The surface this nanobody covers on its target, a bacterial YCII-related domain-containing protein, is mostly an alanine-rich helical face and the exposed edge of a neighbouring beta strand. Charged side chains lie around its rim, and another helix adds a small patch to one side.

Target sequence: MYTIVLRFTERRADAARWMEGHKAWLRQGFDDGVFLLAGSLHPQAGGAVLAHGEDRDALAGRVAADPFVAQGVVQAEILEITPSRTDARLAFLAGSAHA

Starting nanobody: QVQLVESGGALVQPGGSLRLSCAASGFTFPIYVARWYRQAPGKEREWVAAIVFYNDRITYEDSVKGRFTISRDDARNTVYLQMNSLKPEDTAVYYCAALYLKPVGDGSRYRLKYHWGQGTQVTVSS

Predicted starting complex, target first:
């Protein structure tokens, strides 16, 4: 599984222009069953997404398709996590990580 | 070392056409997005066109829609900007930029980072 961090850059002022495309990108990731969680970084530093079910290269391509990433509104960083323990509600993550 | 080299900039009359090229080399990870920017004297750099390699989605700045076409040639590792119906306001230095995946830290983290070319001059004047 992966943590995706989307930090605002000096081009943050362009966010309003690309916001609808960014929201559509988020919606597609959840609809595809890839995104598990999305939220804001405190204090208003950007956003973060938890993802699973794609390999690193496929996920990097998906993340690069975010209009915020593509237009430089945010800088994306991807952290790879191999789950070793989970809450029962997230047990499906341990099965995916071992495949 | 990663490099992007623009070429094809020239002096052209209004209504003319140019094709810019951006040749990529030294990238050990895939390029995911290519963009064209331009900067006119005394103005801020502005975005012109983008192509997302993941889904081939192409976007343009409104002022160039219908006149400019971005494309790519994976065999040559090159991105193009075909510019038609050129106007004096298109006069600028044109830059390409490529988004690629860069490993950082201890190898558990990856950053999507832009690399920028040096630019090529386009002048539209009678």
């Amino acid at each position: 599984m992966y943590t995706i961090v989307l930090r605002f850059t000096e081009r943050r002022a362009d966010a309003a222009r690309w916001m609808e495309g960014h929201k559509a990108w988020l919606r597609q990731g959840f609809d595809d069953g890839v995104f598990l969680l999305a939220g804001s970084l405190h204090p208003q530093a950007g956003g973060a997404v938890l993802a699973h079910g794609e390999d690193r290269d496929a996920l990097a391509g998906r993340v690069a398709a975010d209009p915020f990433v593509a237009q430089g509104v945010v800088q994306a960083e991807i952290l790879e996590i191999t789950p070793s323990r989970t809450d029962a509600r997230l047990a499906f993550l341990a099965g995916s990580a071992h495949a | 070392q990663v490099q992007l080299v623009e070429s094809g900039g020239a002096l052209v009359q209004p209504g003319g056409s140019l094709r810019l090229s951006c040749a990529a080399s030294g990238f050990t990870f895939p390029i995911y997005v290519a963009r064209w920017y331009r900067q006119a004297p005394g103005k801020e750099r502005e975005w012109v066109a983008a192509i997302v390699f993941y889904n081939d989605r192409i976007t343009y700045e409104d002022s160039v829609k219908g006149r400019f076409t971005i494309s790519r040639d994976d065999a040559r590792n090159t991105v193009y900007l075909q510019m038609n119906s050129l106007k004096p306001e298109d006069t600028a230095v044109y830059y390409c930029a490529a988004l690629y995946l860069k490993p950082v830290g201890d190898g558990s983290r990856y950053r999507l980072k832009y690399h920028w070319g040096q630019g090529t001059q386009v002048t539209v004047s009678s």

Both the structures and the effects on binding are computational predictions, not measurements. Numbering runs sequentially along each chain rather than following an antibody scheme, and residues belong to the nanobody unless marked as the target's.

In the starting model, the CDR3 loop lies along the strand, its backbone hydrogen bonding to target Ala76, Ile78 and Glu80. CDR1 and CDR2 cover the helical face, while framework residues Trp47 and Glu61 reach target Arg17. Each variant is made from the best design so far, and its mutations are kept only if it ranks better.

## Variant 1: CDR1 and CDR3

Mutating Arg35 to His, Leu101 to Lys, Ser108 to Trp and Leu112 to Val gives a design that ranks far worse than the start. Originally, Arg35 hydrogen bonds to the backbone of target Ala70 and Gln71, both leucines rest against the helical face, and Ser108 pairs with the strand. The variant cannot be placed reliably on the target, so the damage cannot be traced to one mutation.

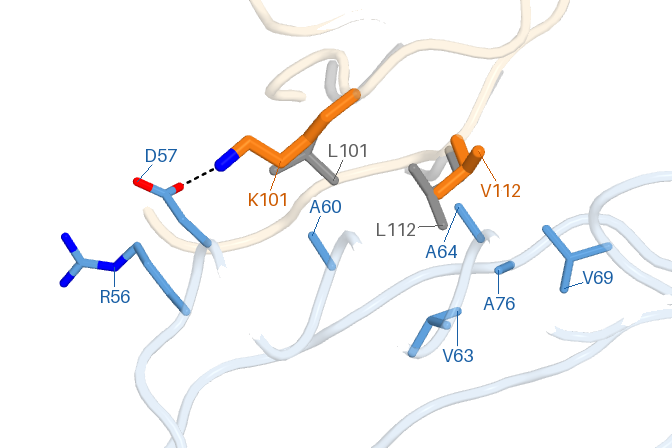
Leu112 to Val and Leu101 to Lys, with old side chains in gray, new ones in orange and target residues, including Arg56, Ala60 and Val63, in blue. Throughout, dashed lines are the polar contacts of just the one model drawn; only those that persist from model to model count as bonds in the text.

## Variant 2: positions 54 and 108

With Tyr54 to Thr and Ser108 to Gly, the nanobody outperforms the start in silico and becomes the best design so far. Tyr54 lies against target Gly61 and Arg62, whereas the shorter threonine hydrogen bonds to the backbone of target Gly61 and touches target Ala65. Gly108 retains the backbone bond to target Glu80. The new hydrogen bond is a plausible gain, though either mutation could be responsible.

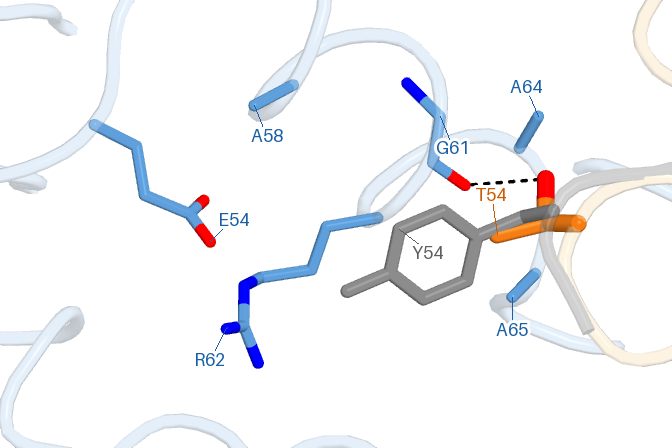
Tyr54 to Thr beside target Gly61, Arg62 and Ala65.

## Variant 3: positions 32 and 109

Tyr32 to Met with Arg109 to Lys ranks far worse than variant 2. Beforehand, the tyrosine covers target Ala60, Gly61 and Ala64, small residues that leave room for a flat ring, and Arg109 forms a salt bridge with target Glu77. Lysine keeps the positive charge, but the predicted complex is too uncertain to show which contacts survive.

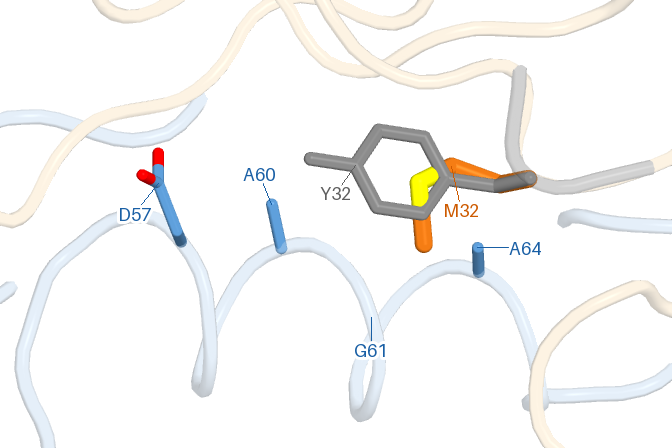
Tyr32 to Met, laid onto the earlier design's pose, near target Ala60, Gly61 and Ala64.

## Variant 4: positions 33 and 111

The pairing of Val33 to Leu and Arg111 to Thr underperforms by a wide margin in silico. Leucine touches target Ala70 just as valine does. Threonine trades the salt bridge with target Glu77 for hydrogen bonds to target Gln75 and the backbone of target Ala76. Extra bulk at 33 or a small polar group at 111 may fit poorly; either way, new hydrogen bonds do not guarantee a better rank.

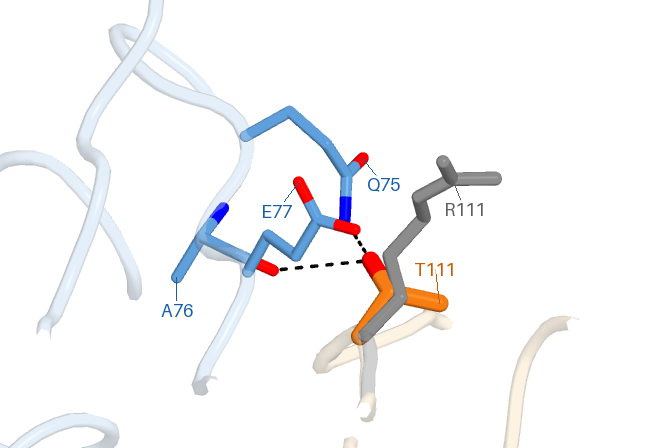
Arg111 to Thr alongside target Gln75, Ala76 and Glu77.

## Variant 5: positions 59 and 112

Changing Thr59 to Asn and Leu112 to Gly makes the design rank far worse. In the best design so far, Thr59 hydrogen bonds to target Gln71, and Leu112 nestles among target Val63, Ala64 and Ala76, where helix meets strand. Glycine has no side chain to fill that hydrophobic spot. This is a likely cost, although no dependable pose emerges to support it.

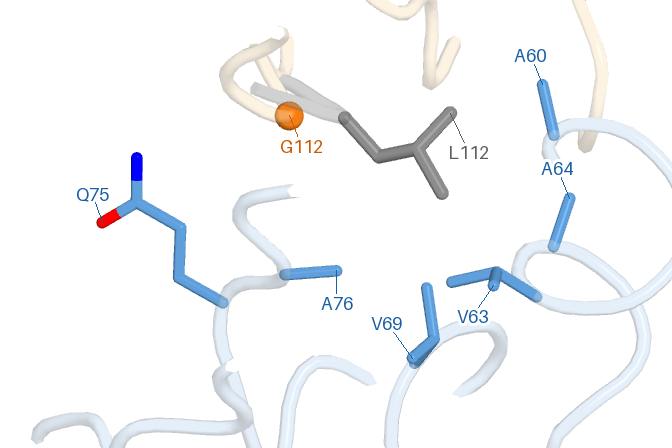
Leu112 to Gly among target Val63, Ala64 and Ala76.

## Variant 6: along the helical face

This variant combines Tyr32 to Gln, Leu99 to Trp, Leu112 to Met and Tyr114 to Trp, and it ranks far worse. Gln32 only grazes target Asp57, while Trp99 takes over the patch that Tyr32 covered. Met112 and Trp114 both reach target Val69, but the nanobody shifts and Arg35 loses its bonds to the target backbone. The added bulk may push the nanobody out of position, at a cost that new contacts elsewhere do not repay.

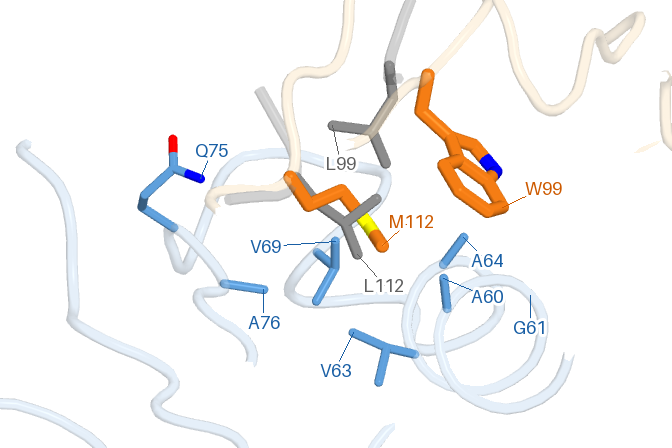
Leu112 to Met and Leu99 to Trp near target Ala60, Val63, Ala64 and Val69.

## Variant 7: two arginines

After Arg57 to Phe and Arg109 to Ile, the design ranks about level with variant 2, which stays the best design so far. Arg57 only brushes target Pro67, and phenylalanine finds no lasting contact. Ile109 gives up the salt bridge to target Glu77 and scarcely reaches target Ile78 and Leu79. That bridge appears dispensable, perhaps because exposed charges are already well satisfied by water.

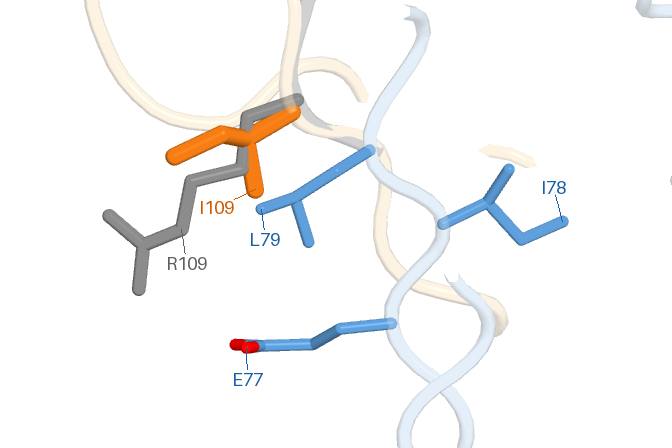
Arg109 to Ile next to target Glu77, Ile78 and Leu79.

## Variant 8: positions 35 and 109

Arg35 to Leu plus Arg109 to His underperforms heavily in silico. Leucine's side chain cannot hydrogen bond to the backbone of target Ala70 and Gln71; the pose moves, and Tyr32 leaves its patch. His109 still hydrogen bonds to target Glu77 and touches target Leu79. Since variant 7 tolerates losing Arg109, suspicion falls on position 35.

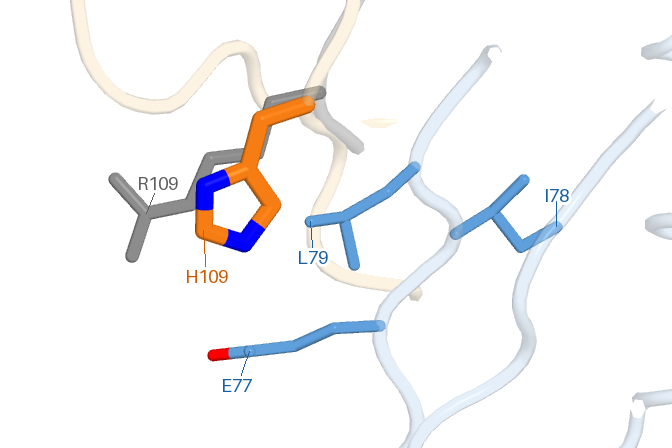
Arg109 to His next to target Glu77, Ile78 and Leu79.

## Variant 9: charges in CDR3

Together, Gly108 to Glu, Arg109 to Ile, Arg111 to Leu and Lys113 to Glu rank worse. Both salt bridges to target Glu77 disappear, leaving Leu111 against that glutamate and Ile109 against target Leu79. Contacts at 108 and 113 are unchanged. The loop becomes much more negative, which may suit a strand bearing target Glu77 and Glu80 poorly.

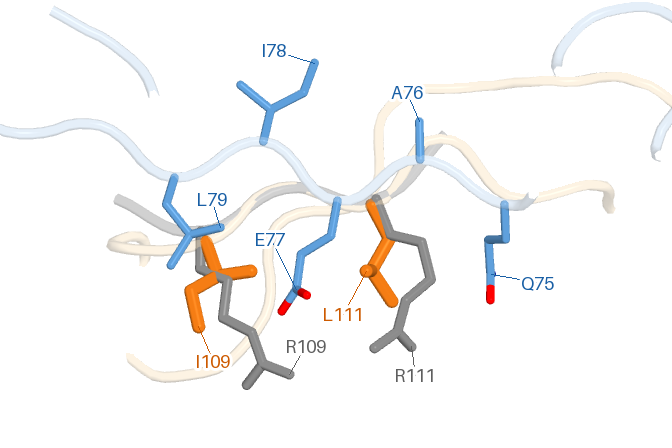
Arg109 to Ile and Arg111 to Leu along target Gln75, Glu77 and Leu79.

## Variant 10: two tyrosines

A design carrying Tyr32 to Thr and Tyr110 to Lys underperforms in silico. Thr32 touches target Asp57 instead of the alanine-rich patch. Lys110 keeps the backbone bond to target Ile78 but loses tyrosine's packing and hydrogen bond with target Arg56, whose positive charge may repel it. The nanobody also shifts, breaking the bonds from Arg35 to the target backbone.

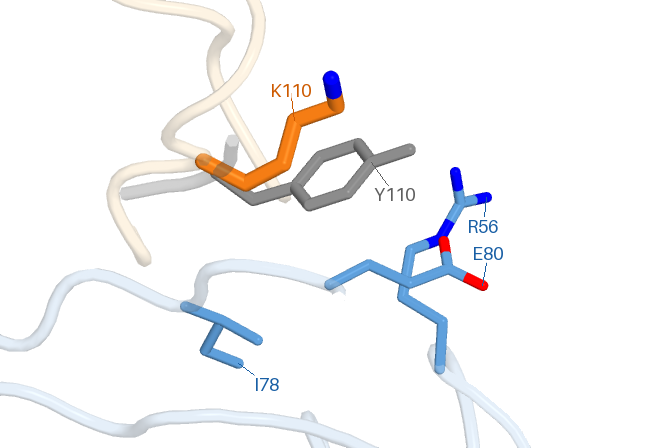
Tyr110 to Lys near target Arg56, Ile78 and Glu80.

## Variant 11: all three loops

Val33 to Trp, Arg35 to Leu, Thr54 to His and Leu101 to Asp arrive together, and the result ranks far worse. Val33 and Thr54 had been small residues close to the helical face, Arg35 a hydrogen bond donor, and Leu101 a nonpolar partner for target Arg56 and Ala60. Crowding, lost bonds and a misplaced charge are all possible, but the model settles on no trustworthy arrangement.

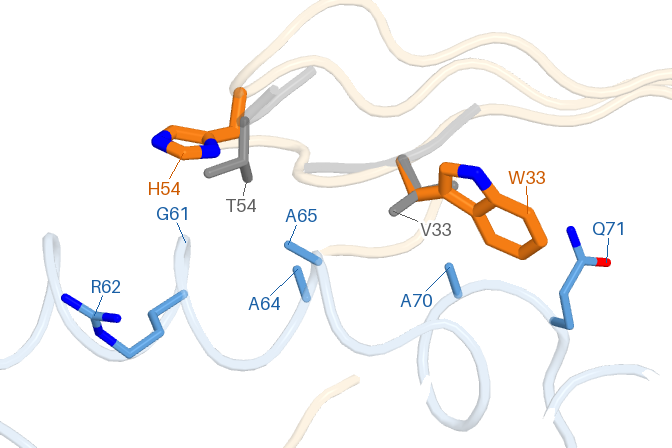
Val33 to Trp and Thr54 to His, laid onto the earlier design's pose, near target Gly61, Ala65 and Ala70.

## Variant 12: positions 110 and 111

Tyr110 to Trp with Arg111 to Ile ranks better than variant 2, so both are carried forward. Tryptophan loses the hydrogen bond to target Arg56 but spreads across target Arg56, Ile78 and Glu80, with the backbone pairing intact. Ile111 rests on target Glu77 without a salt bridge. The broader ring may cover more surface, and beta-branched isoleucine generally favors a strand conformation.

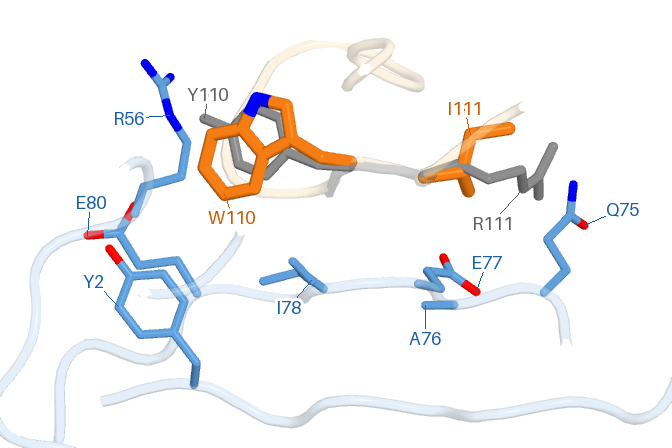
Tyr110 to Trp and Arg111 to Ile with target Arg56, Glu77, Ile78 and Glu80.

## Variant 13: positions 35 and 99

Against variant 12, Arg35 to Leu and Leu99 to Met underperform sharply in silico. Methionine keeps the contact with target Ala64 and adds target Val69, but Leu35 merely skims target Ala70, where arginine made a hydrogen bond. Thr54 and Thr59 lose their hydrogen bonds too. Although others form elsewhere, the result again suggests that Arg35 helps seat the nanobody.

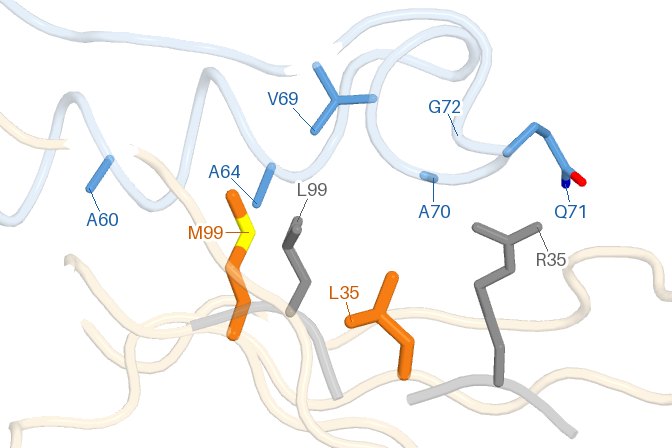
Leu99 to Met and Arg35 to Leu near target Ala64, Val69, Ala70 and Gln71.

## Variant 14: positions 57 and 110

Mutating Arg57 to Glu and returning Trp110 to Tyr ranks worse. Position 57 loses its faint contact with target Pro67. Tyrosine recovers the hydrogen bond to target Arg56 but gives up packing against target Ile78 and Glu80. This fits a preference for the larger ring, though the charge reversal at 57 could also contribute.

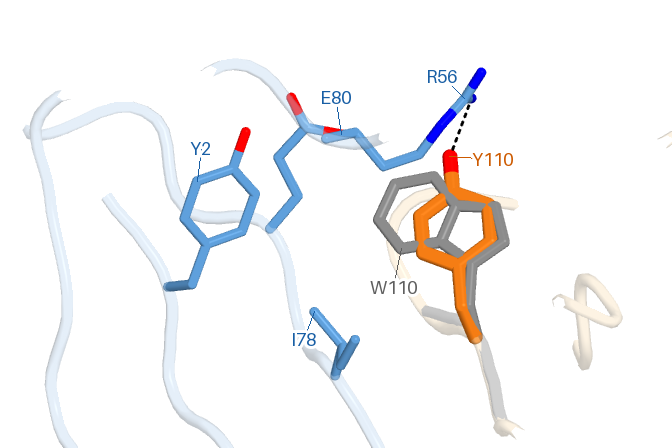
Trp110 to Tyr with target Tyr2, Arg56, Ile78 and Glu80.

## Variant 15: positions 32 and 113

With Tyr32 to Ile and Lys113 to Arg, the nanobody ranks far worse. Isoleucine keeps hold of target Ala60 but misses target Gly61 and Ala64, and the contacts of Arg35 rearrange. Position 113 goes from a glancing touch on target Gln75 to nothing consistent, so the shorter reach at 32 seems the likelier cause.

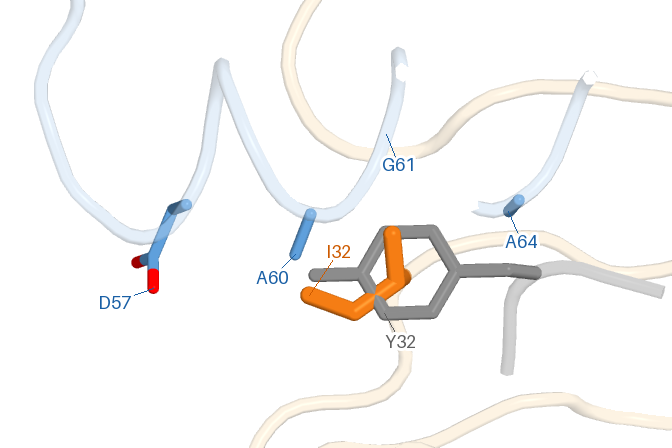
Tyr32 to Ile facing target Asp57, Ala60, Gly61 and Ala64.

## Variant 16: helix and strand contacts

The combination of Tyr32 to Met, Thr54 to Tyr, Ile111 to Pro and Tyr114 to Ile greatly underperforms in silico. Met32 retains only target Ala60, and positions 54 and 114 lose their hydrogen bonds to the backbone of target Gly61 and Ala70, respectively. Pro111 still touches target Glu77, though proline tends to distort strands. Several losses probably add up.

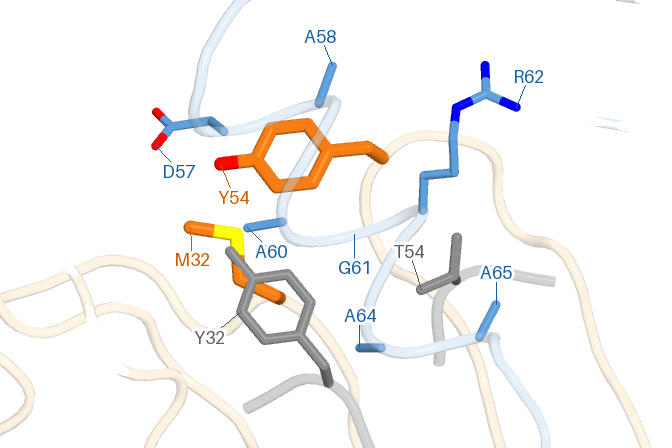
Tyr32 to Met and Thr54 to Tyr near target Asp57, Ala58, Ala60 and Gly61.

## Variant 17: across the loops

Phe29 to Ser, Tyr32 to Arg, Thr54 to Arg and Arg109 to His together outperform variant 12 in silico and are kept. Arg32 covers target Ala60, Gly61 and Ala64 as tyrosine does, presumably using its long side chain, and adds a hydrogen bond to the backbone of target Asp57. His109 replaces the salt bridge to target Glu77 with a hydrogen bond, and Ser29 drops a marginal contact with target Arg56.

Arg54 loses threonine's hydrogen bond and lies against target Arg62, close to a like charge. Those contacts do not explain a gain, and the other mutations may be compensating.

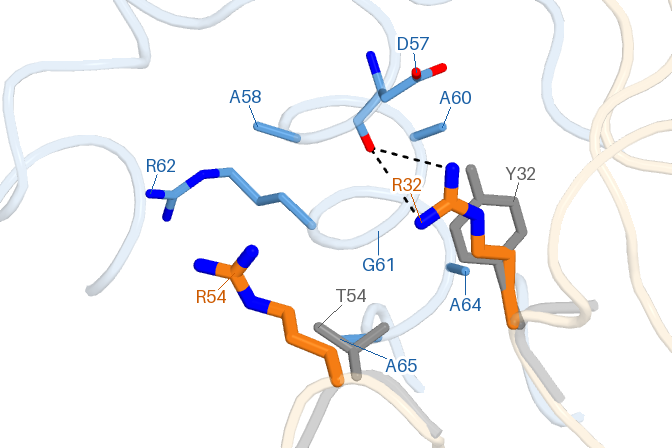
Tyr32 to Arg and Thr54 to Arg near target Asp57, Gly61, Arg62 and Ala64.

## What this target wants

Variant 17 is the best design overall, ranking far better than the start with a confidently predicted interface. Relative to the start, it carries Phe29 to Ser, Tyr32 to Arg, Tyr54 to Arg, Ser108 to Gly, Arg109 to His, Tyr110 to Trp and Arg111 to Ile.

Final nanobody: QVQLVESGGALVQPGGSLRLSCAASGFTSPIRVARWYRQAPGKEREWVAAIVFRNDRITYEDSVKGRFTISRDDARNTVYLQMNSLKPEDTAVYYCAALYLKPVGDGGHWILKYHWGQGTQVTVSS

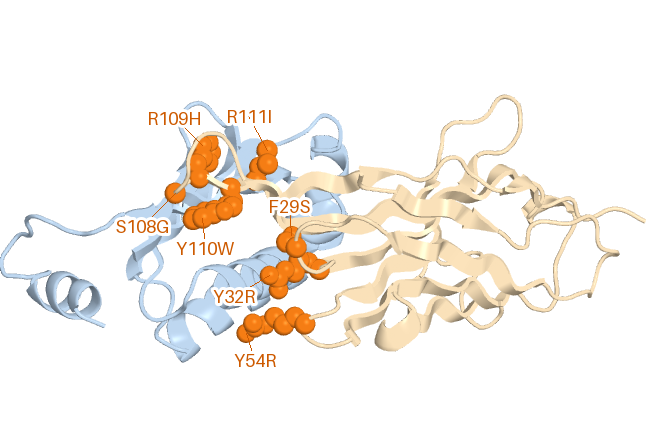
The whole final complex, with the target in pale blue, the nanobody in pale orange and side chains that differ from the start as orange spheres.

Every variant changes several residues, so preferences at single positions are inferences. On the helical face, the predictions favor Arg35 for bonding to the backbone of target Ala70 and Gln71, a compact Val33, and tyrosine or arginine at 32 to span target Ala60, Gly61 and Ala64. The better designs also keep leucines at 99, 101 and 112, the hydrogen bond from Tyr114, and framework Trp47 and Glu61 beside target Arg17.

Along the strand, they favor backbone pairing through positions 108, 110 and 112, with a broad aromatic ring at 110. Isoleucine fits at 111, and neither salt bridge to target Glu77 appears essential. Positions 54 and 109 each accept quite different side chains.

The changes to avoid, by these predictions, are replacing Arg35 or Leu112, uncovering the patch beneath position 32, adding bulk at 33 or 99, and making CDR3 much more negative beside the target's acidic strand.